# Edits to a minibinder against a Pseudomonadota helicase

The target was a helicase from Pseudomonadota, possibly a single domain of it: MLKFKFLLWALAQMLQRKIKHSPDCAQYVGAKRLLFQIRTASGAGRHYVIENGAIQSFAGLSPNAQFTLSFTNAAKGFSILSAKDAQAAFIRGVGSKDLTISGDFREVMWFQGLTAFLQPPKIVSPYDRTAF

The starting design was an 88-residue minibinder: QRRLFRRLRRLFRALKEVARQARRDEDAEERFDDILAEAFEVLIRLLRGGRGTDRVIRFYQKFQRFAIKYGNKDDDDVDDDFEDFFAL

Predicted starting complex, target first:
Amino acid sequence: MLKFKFLLWALAQMLQRKIKHSPDCAQYVGAKRLLFQIRTASGAGRHYVIENGAIQSFAGLSPNAQFTLSFTNAAKGFSILSAKDAQAAFIRGVGSKDLTISGDFREVMWFQGLTAFLQPPKIVSPYDRTAF
Amino acid sequence: QRRLFRRLRRLFRALKEVARQARRDEDAEERFDDILAEAFEVLIRLLRGGRGTDRVIRFYQKFQRFAIKYGNKDDDDVDDDFEDFFAL
Repeated sequence: MLKFKFLLWALAQMLQRKIKHSPDCAQYVGAKRLLFQIRTASGAGRHYVIENGAIQSFAGLSPNAQFTLSFTNAAKGFSILSAKDAQAAFIRGVGSKDLTISGDFREVMWFQGLTAFLQPPKIVSPYDRTAF
Repeated sequence: QRRLFRRLRRLFRALKEVARQARRDEDAEERFDDILAEAFEVLIRLLRGGRGTDRVIRFYQKFQRFAIKYGNKDDDDVDDDFEDFFAL
């Protein structure tokens, strides 16, 4: 529980820092307006507001959230959100029912694109690149 | 499983056609979202089947890139991704 609550808070901080310091991330966000939330089935969670080129988070849930990411428990939520390949972990989590997505799928896809900026660039061997 | 991958290709083609219509028909937005939802259900079905997980993820990424580009109303790059999509 504590790791998950910290990660939910840290998510907004990391994204805000990335928006501020990465022109590509700032351009991706653009004029986006989005309210979403992340929770566990037991009710713990945060909601997030993206607007004016920034992201803020607030403790608790919002009835106005455009989508909800709901994890079966905090341990599953932490595992999926902190995964090395967050996009693949999201997909696998939905498949395993560890993650339930409700609301606007199009906005969920956009959000996954935003979180991709938090992953380090993939380091590719020169030999691997020439093999492509 | 091969049938479901063929269905994903058809859904992606339908998605591109609806996106073209949406420039002329506001009701096309609802159809766009319906096709995405159906594609996602097929992707989940494939993932739970236990084979081709990397291929399933690549299909999802293609749908995701297209949906993001459609929201920005710039679709010139999407056709290139479609052709490569089935070459892999």

Every structure and outcome described here was predicted by computation, and none was measured.

(1) The first candidate combined R48V and F63W. Binder Arg48 had hydrogen-bonded to the target's backbone at Val94 and Gly95, near the like-charged Lys97, while binder Phe63 grazed target Met109. The candidate came out behind the starting design in the prediction and could not be placed reliably. Valine's inability to make those hydrogen bonds, or tryptophan's bulk, may have been responsible.

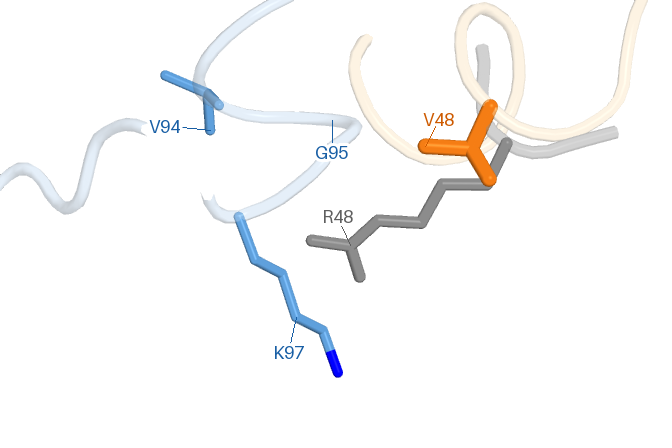
R48V overlaid on the earlier pose by target Val94, Gly95 and Lys97, with the old side chain gray, the new one orange and target residues blue. These views use one predicted model apiece and draw its polar contacts as dashes; the text goes by what most predictions agree on, which may be fewer bonds.

(2) R48K was paired with Q64I. Binder Gln64 had hydrogen-bonded to target Gln87 and the backbone of Met109. In the prediction this pair came out behind, with an uncertain binding mode. Lysine kept the charge at position 48, but isoleucine has no polar group to replace the glutamine amide, a possible cost.

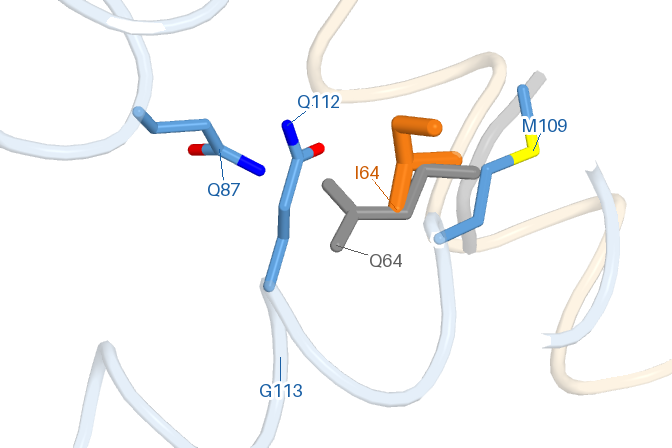
Q64I overlaid on the earlier pose by target Gln87, Met109, Gln112 and Gly113.

(3) F40W and Y60K changed two aromatic residues. Binder Phe40 had rested against target Val94 and Phe105, and binder Tyr60 against Ile91, Met109 and Gln112, hydrogen-bonding to the last. The prediction put this candidate far behind and gave no dependable pose. A charge beside nonpolar side chains, an oversized ring, or both could have disrupted the packing.

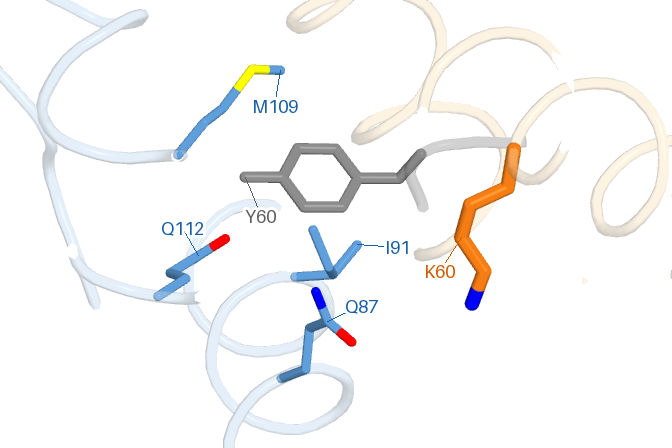
Y60K overlaid on the earlier pose by target Gln87, Ile91, Met109 and Gln112.

(4) Next came L36V with Q61E. Binder Leu36 had lain against target Arg106 and Met109, and binder Gln61 had hydrogen-bonded to target Gln87. The candidate came out behind, its predicted placement unresolved. Valine has less reach and glutamate lacks the amide's hydrogen-bond donor, and either could have mattered.

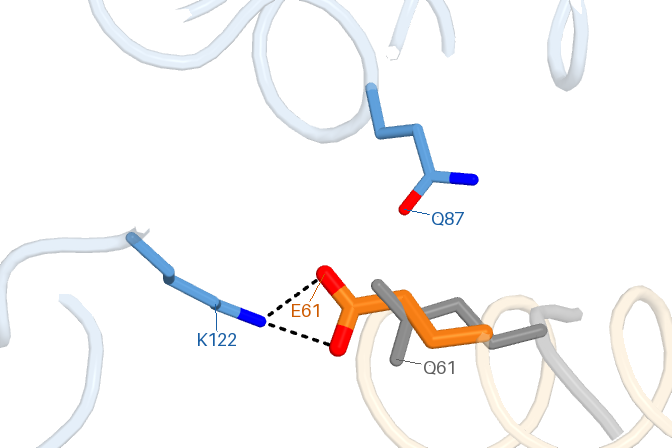
Q61E with target Gln87 and Lys122.

(5) R48L altered the binder arginine beside target Gly95, and D54Q an aspartate that only brushed target Arg92. Together they came out behind in the prediction, without a trustworthy pose. Leucine cannot hydrogen-bond through its side chain, and glutamine gave up a negative charge near the target arginine.

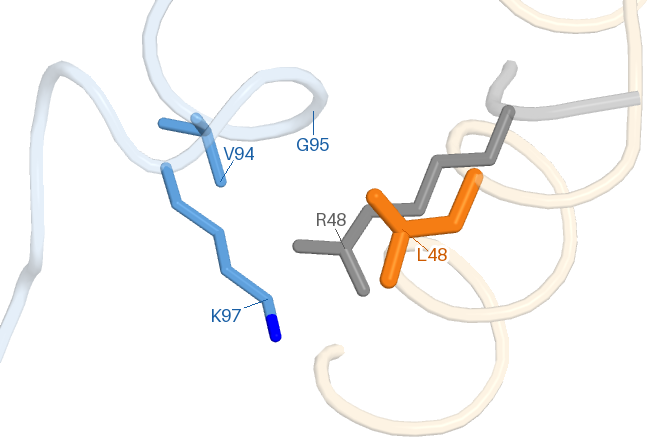
R48L with target Val94, Gly95 and Lys97.

(6) Y60F alone removed the binder hydroxyl that had bonded to target Gln112. It came out behind in the prediction, and the complex was poorly defined. In this background the hydrogen bond may have helped hold the binder in position.

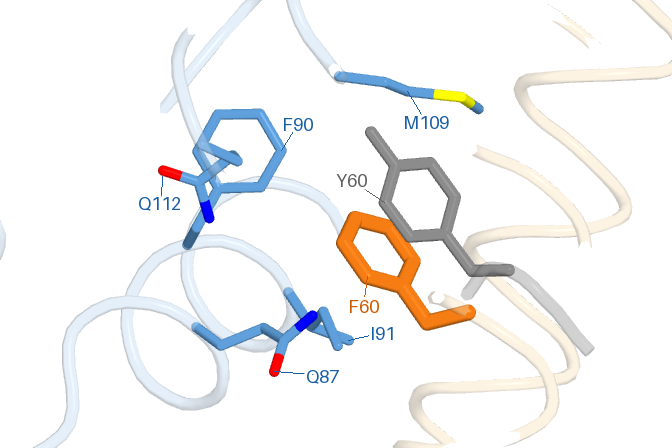
Y60F with target Gln87, Phe90, Ile91, Met109 and Gln112.

(7) F32H and A67Y were made together. Binder Phe32 had leaned on target Arg106, while binder Ala67 lay at the fringe of Arg106 and Met109. The prediction placed the pair behind and settled on no clear arrangement. Histidine offers arginine a poorer aromatic face, and tyrosine may have been too large for the alanine's space.

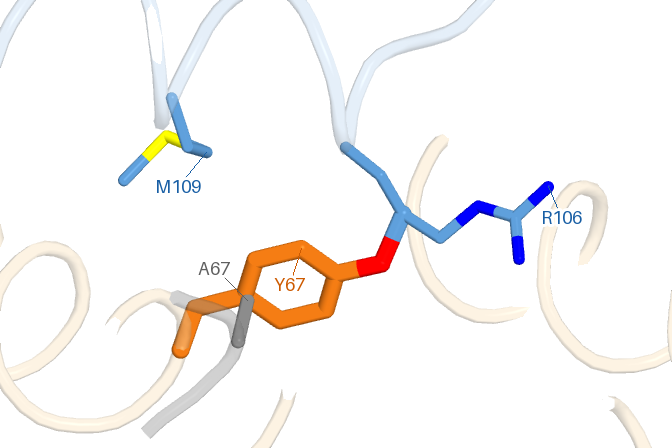
A67Y with target Arg106 and Met109.

(8) R48Q, beside the target backbone at Val94 and Gly95, was joined by I57L, where the binder's isoleucine had touched target Ala88. This candidate came out behind in the prediction. Its pose was too uncertain to show whether the shorter polar side chain or the shifted branch was responsible.

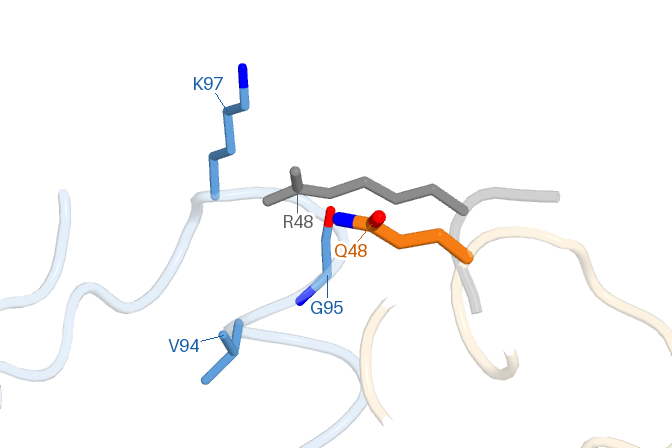
R48Q overlaid on the earlier pose by target Val94, Gly95 and Lys97.

(9) D54Y put a ring in place of the binder aspartate at the edge of target Arg92. The edit came out behind in the prediction, again with no reliable placement, leaving the starting design as the running best. Losing a charge complementary to Arg92 could explain both this result and candidate 5.

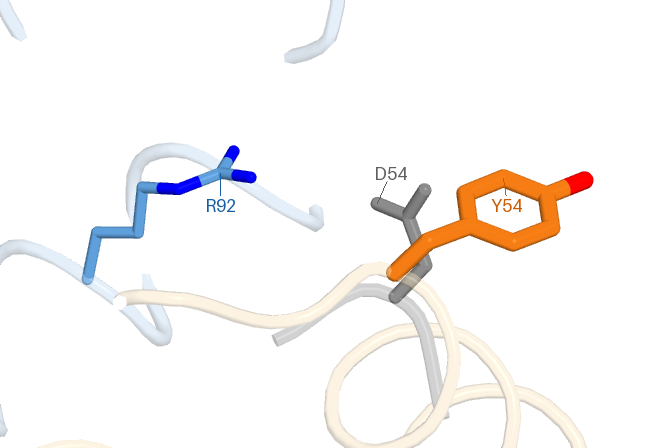
D54Y overlaid on the earlier pose by target Arg92.

(10) L47Y replaced a binder leucine that had sat against target Ile91. It came out ahead in the prediction and became the running best. Tyr47 lay against target Arg92 and Gly95. The longer, flat side chain probably covered more surface, since glycine leaves room for a ring to approach the helix closely.

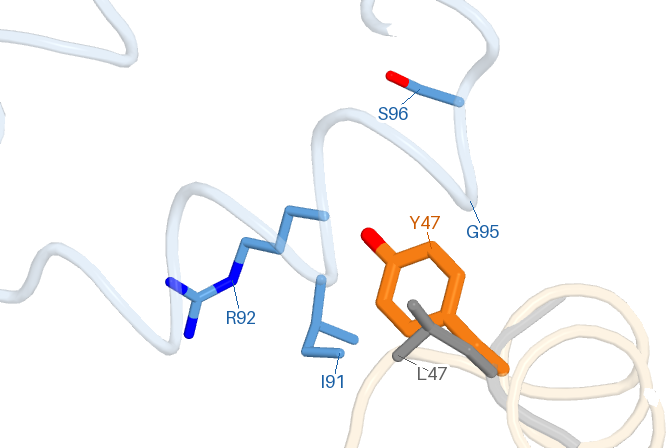
L47Y with target Ile91, Arg92, Gly95 and Ser96.

(11) D33S and K62I were added to the Tyr47 design. Binder Asp33 had formed a salt bridge with target Arg106, whereas binder Lys62 had no lasting target contact. In the prediction the candidate came out behind the running best. Ser33 only skimmed target Asp104 and Arg106, and Ile62 stayed clear. Binder Phe40 and Phe63 gained contacts with target Ile101 and Met109, respectively, while binder Tyr60 lost target Phe105. The missing salt bridge was the likeliest cost.

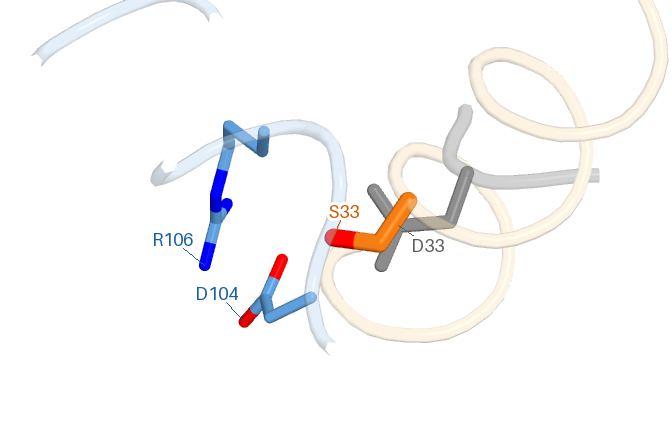
D33S with target Asp104 and Arg106.

(12) R48Q returned, this time with Y70F. Binder Arg48 still bonded to the target backbone near Lys97, and binder Tyr70 rested on target Arg106. The pair came out far ahead in the prediction and became the running best. Gln48 kept the hydrogen bond to target Gly95 without placing a positive charge near Lys97, and Phe70 kept the Arg106 contact. Binder Tyr60 exchanged target Phe105 for Gln87, and binder Tyr47 left Gly95. Relief of repulsion may have helped, but neither edit was tested alone, and Gln48 had not sufficed in candidate 8, which carried Leu47 and Leu57.

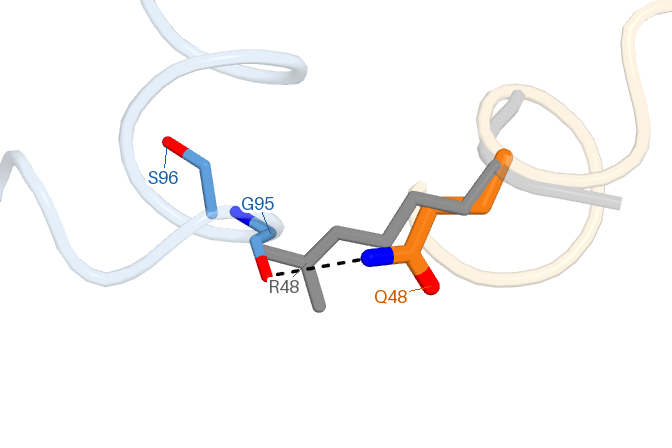
R48Q by target Gly95 and Ser96, with the old binder overlaid on the new pose.

(13) Y60F was combined with F63L. Binder Tyr60 had contacted target Gln87, Ile91, Met109 and Gln112, hydrogen-bonding to the last, and binder Phe63 had scarcely met Met109. Coming out ahead in the prediction, this candidate became the running best. Phe60 added target Phe90 to its neighbours, and Leu63 settled against Met109. Binder Gln64 now bonded to target Gln112, and binder Ala67 met Arg106 and Met109. Binder Asp33 was no longer near the like-charged target Asp104, while binder Leu36 and Tyr47 lost target Met109 and Arg92, respectively. Repacking, with Gln64 taking over the hydroxyl's bond, may explain the contrast with candidate 6, although the backgrounds also differed.

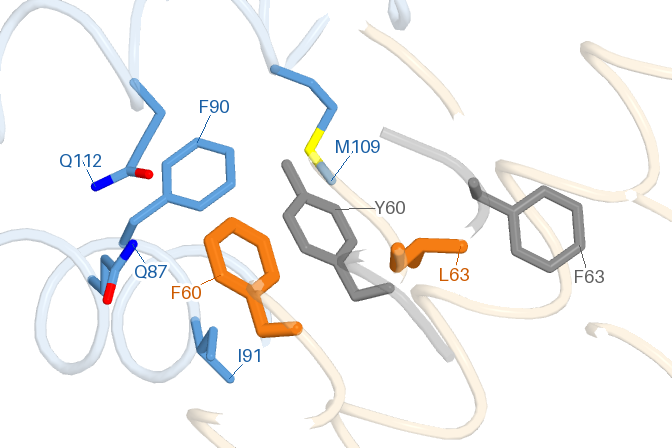
Y60F and F63L with target Gln87, Phe90, Ile91, Met109 and Gln112.

(14) Q1N changed the binder's first residue, which had no stable target contact, and D33S again replaced a salt-bridge partner of target Arg106. The prediction put the candidate behind. Asn1 remained away from the target, Ser33 only grazed Asp104 and Arg106, and binder Ala67 lost its Arg106 contact. With candidate 11, this suggested that the charge at position 33 mattered.

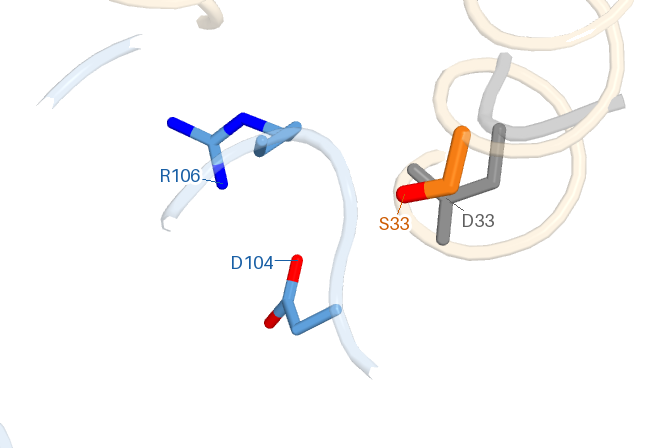
D33S with target Asp104 and Arg106.

(15) Q21S and I35L changed two binder helix residues outside the interface. The candidate came out about level in the prediction and was not carried forward. Neither new side chain engaged the target, which probably explains the lack of effect.

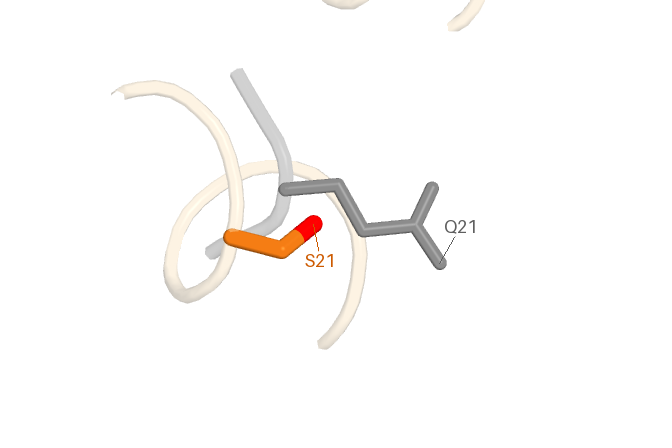
Q21S, with no target residue near enough to be drawn.

(16) A37G was paired with F40Y. Binder Ala37 by now had no persistent target contact, while binder Phe40 nestled against target Phe90, Val94 and Phe105. The candidate came out far behind in the prediction and lacked a credible pose. A hydroxyl in this nonpolar patch could have been costly, as could glycine's tendency to loosen a helix.

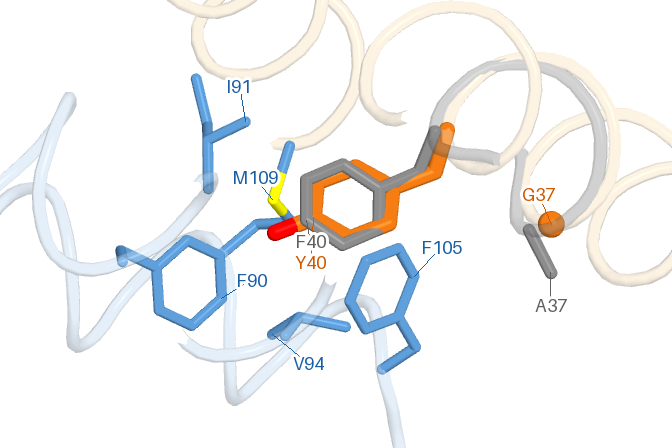
F40Y and A37G overlaid on the earlier pose by target Phe90, Ile91, Val94, Phe105 and Met109.

The best design overall was candidate 13, carrying L47Y, R48Q, Y60F, F63L and Y70F. It came out far ahead of the start in the prediction, with a confidently modelled interface: QRRLFRRLRRLFRALKEVARQARRDEDAEERFDDILAEAFEVLIRLYQGGRGTDRVIRFFQKLQRFAIKFGNKDDDDVDDDFEDFFAL

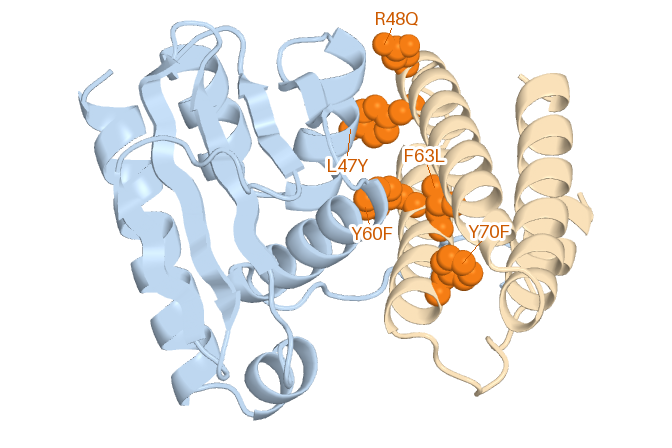
The whole final complex, with the target pale blue, the binder pale orange and side chains differing from the start as orange spheres.

The predictions favored a nonpolar centre on the binder's second and third helices. Binder Phe40, Ile44, Tyr47, Phe60 and Leu63 covered target Phe90, Ile91, Val94, Phe105 and Met109, flanked by binder Ile57 at target Ala88 and binder Ile68 at target Tyr28 and Trp110. Target Arg106 was met by the binder's acidic Glu29 and Asp33 and nonpolar Phe32, Leu36, Ala67 and Phe70. Neutral amides supplied the hydrogen bonds: binder Gln48 to the backbone of target Gly95, Gln61 to Gln87, and Gln64 to Gln112 and the Met109 backbone.

The predictions argued against removing the binder's acids at 33 and 54, enlarging Phe40 or Ala67, putting a charge at 60, or making 48 or 64 nonpolar, though most of this evidence came from paired edits. Phe60 and Gln48 were favored only in certain combinations, so each is best judged together with the residues around it.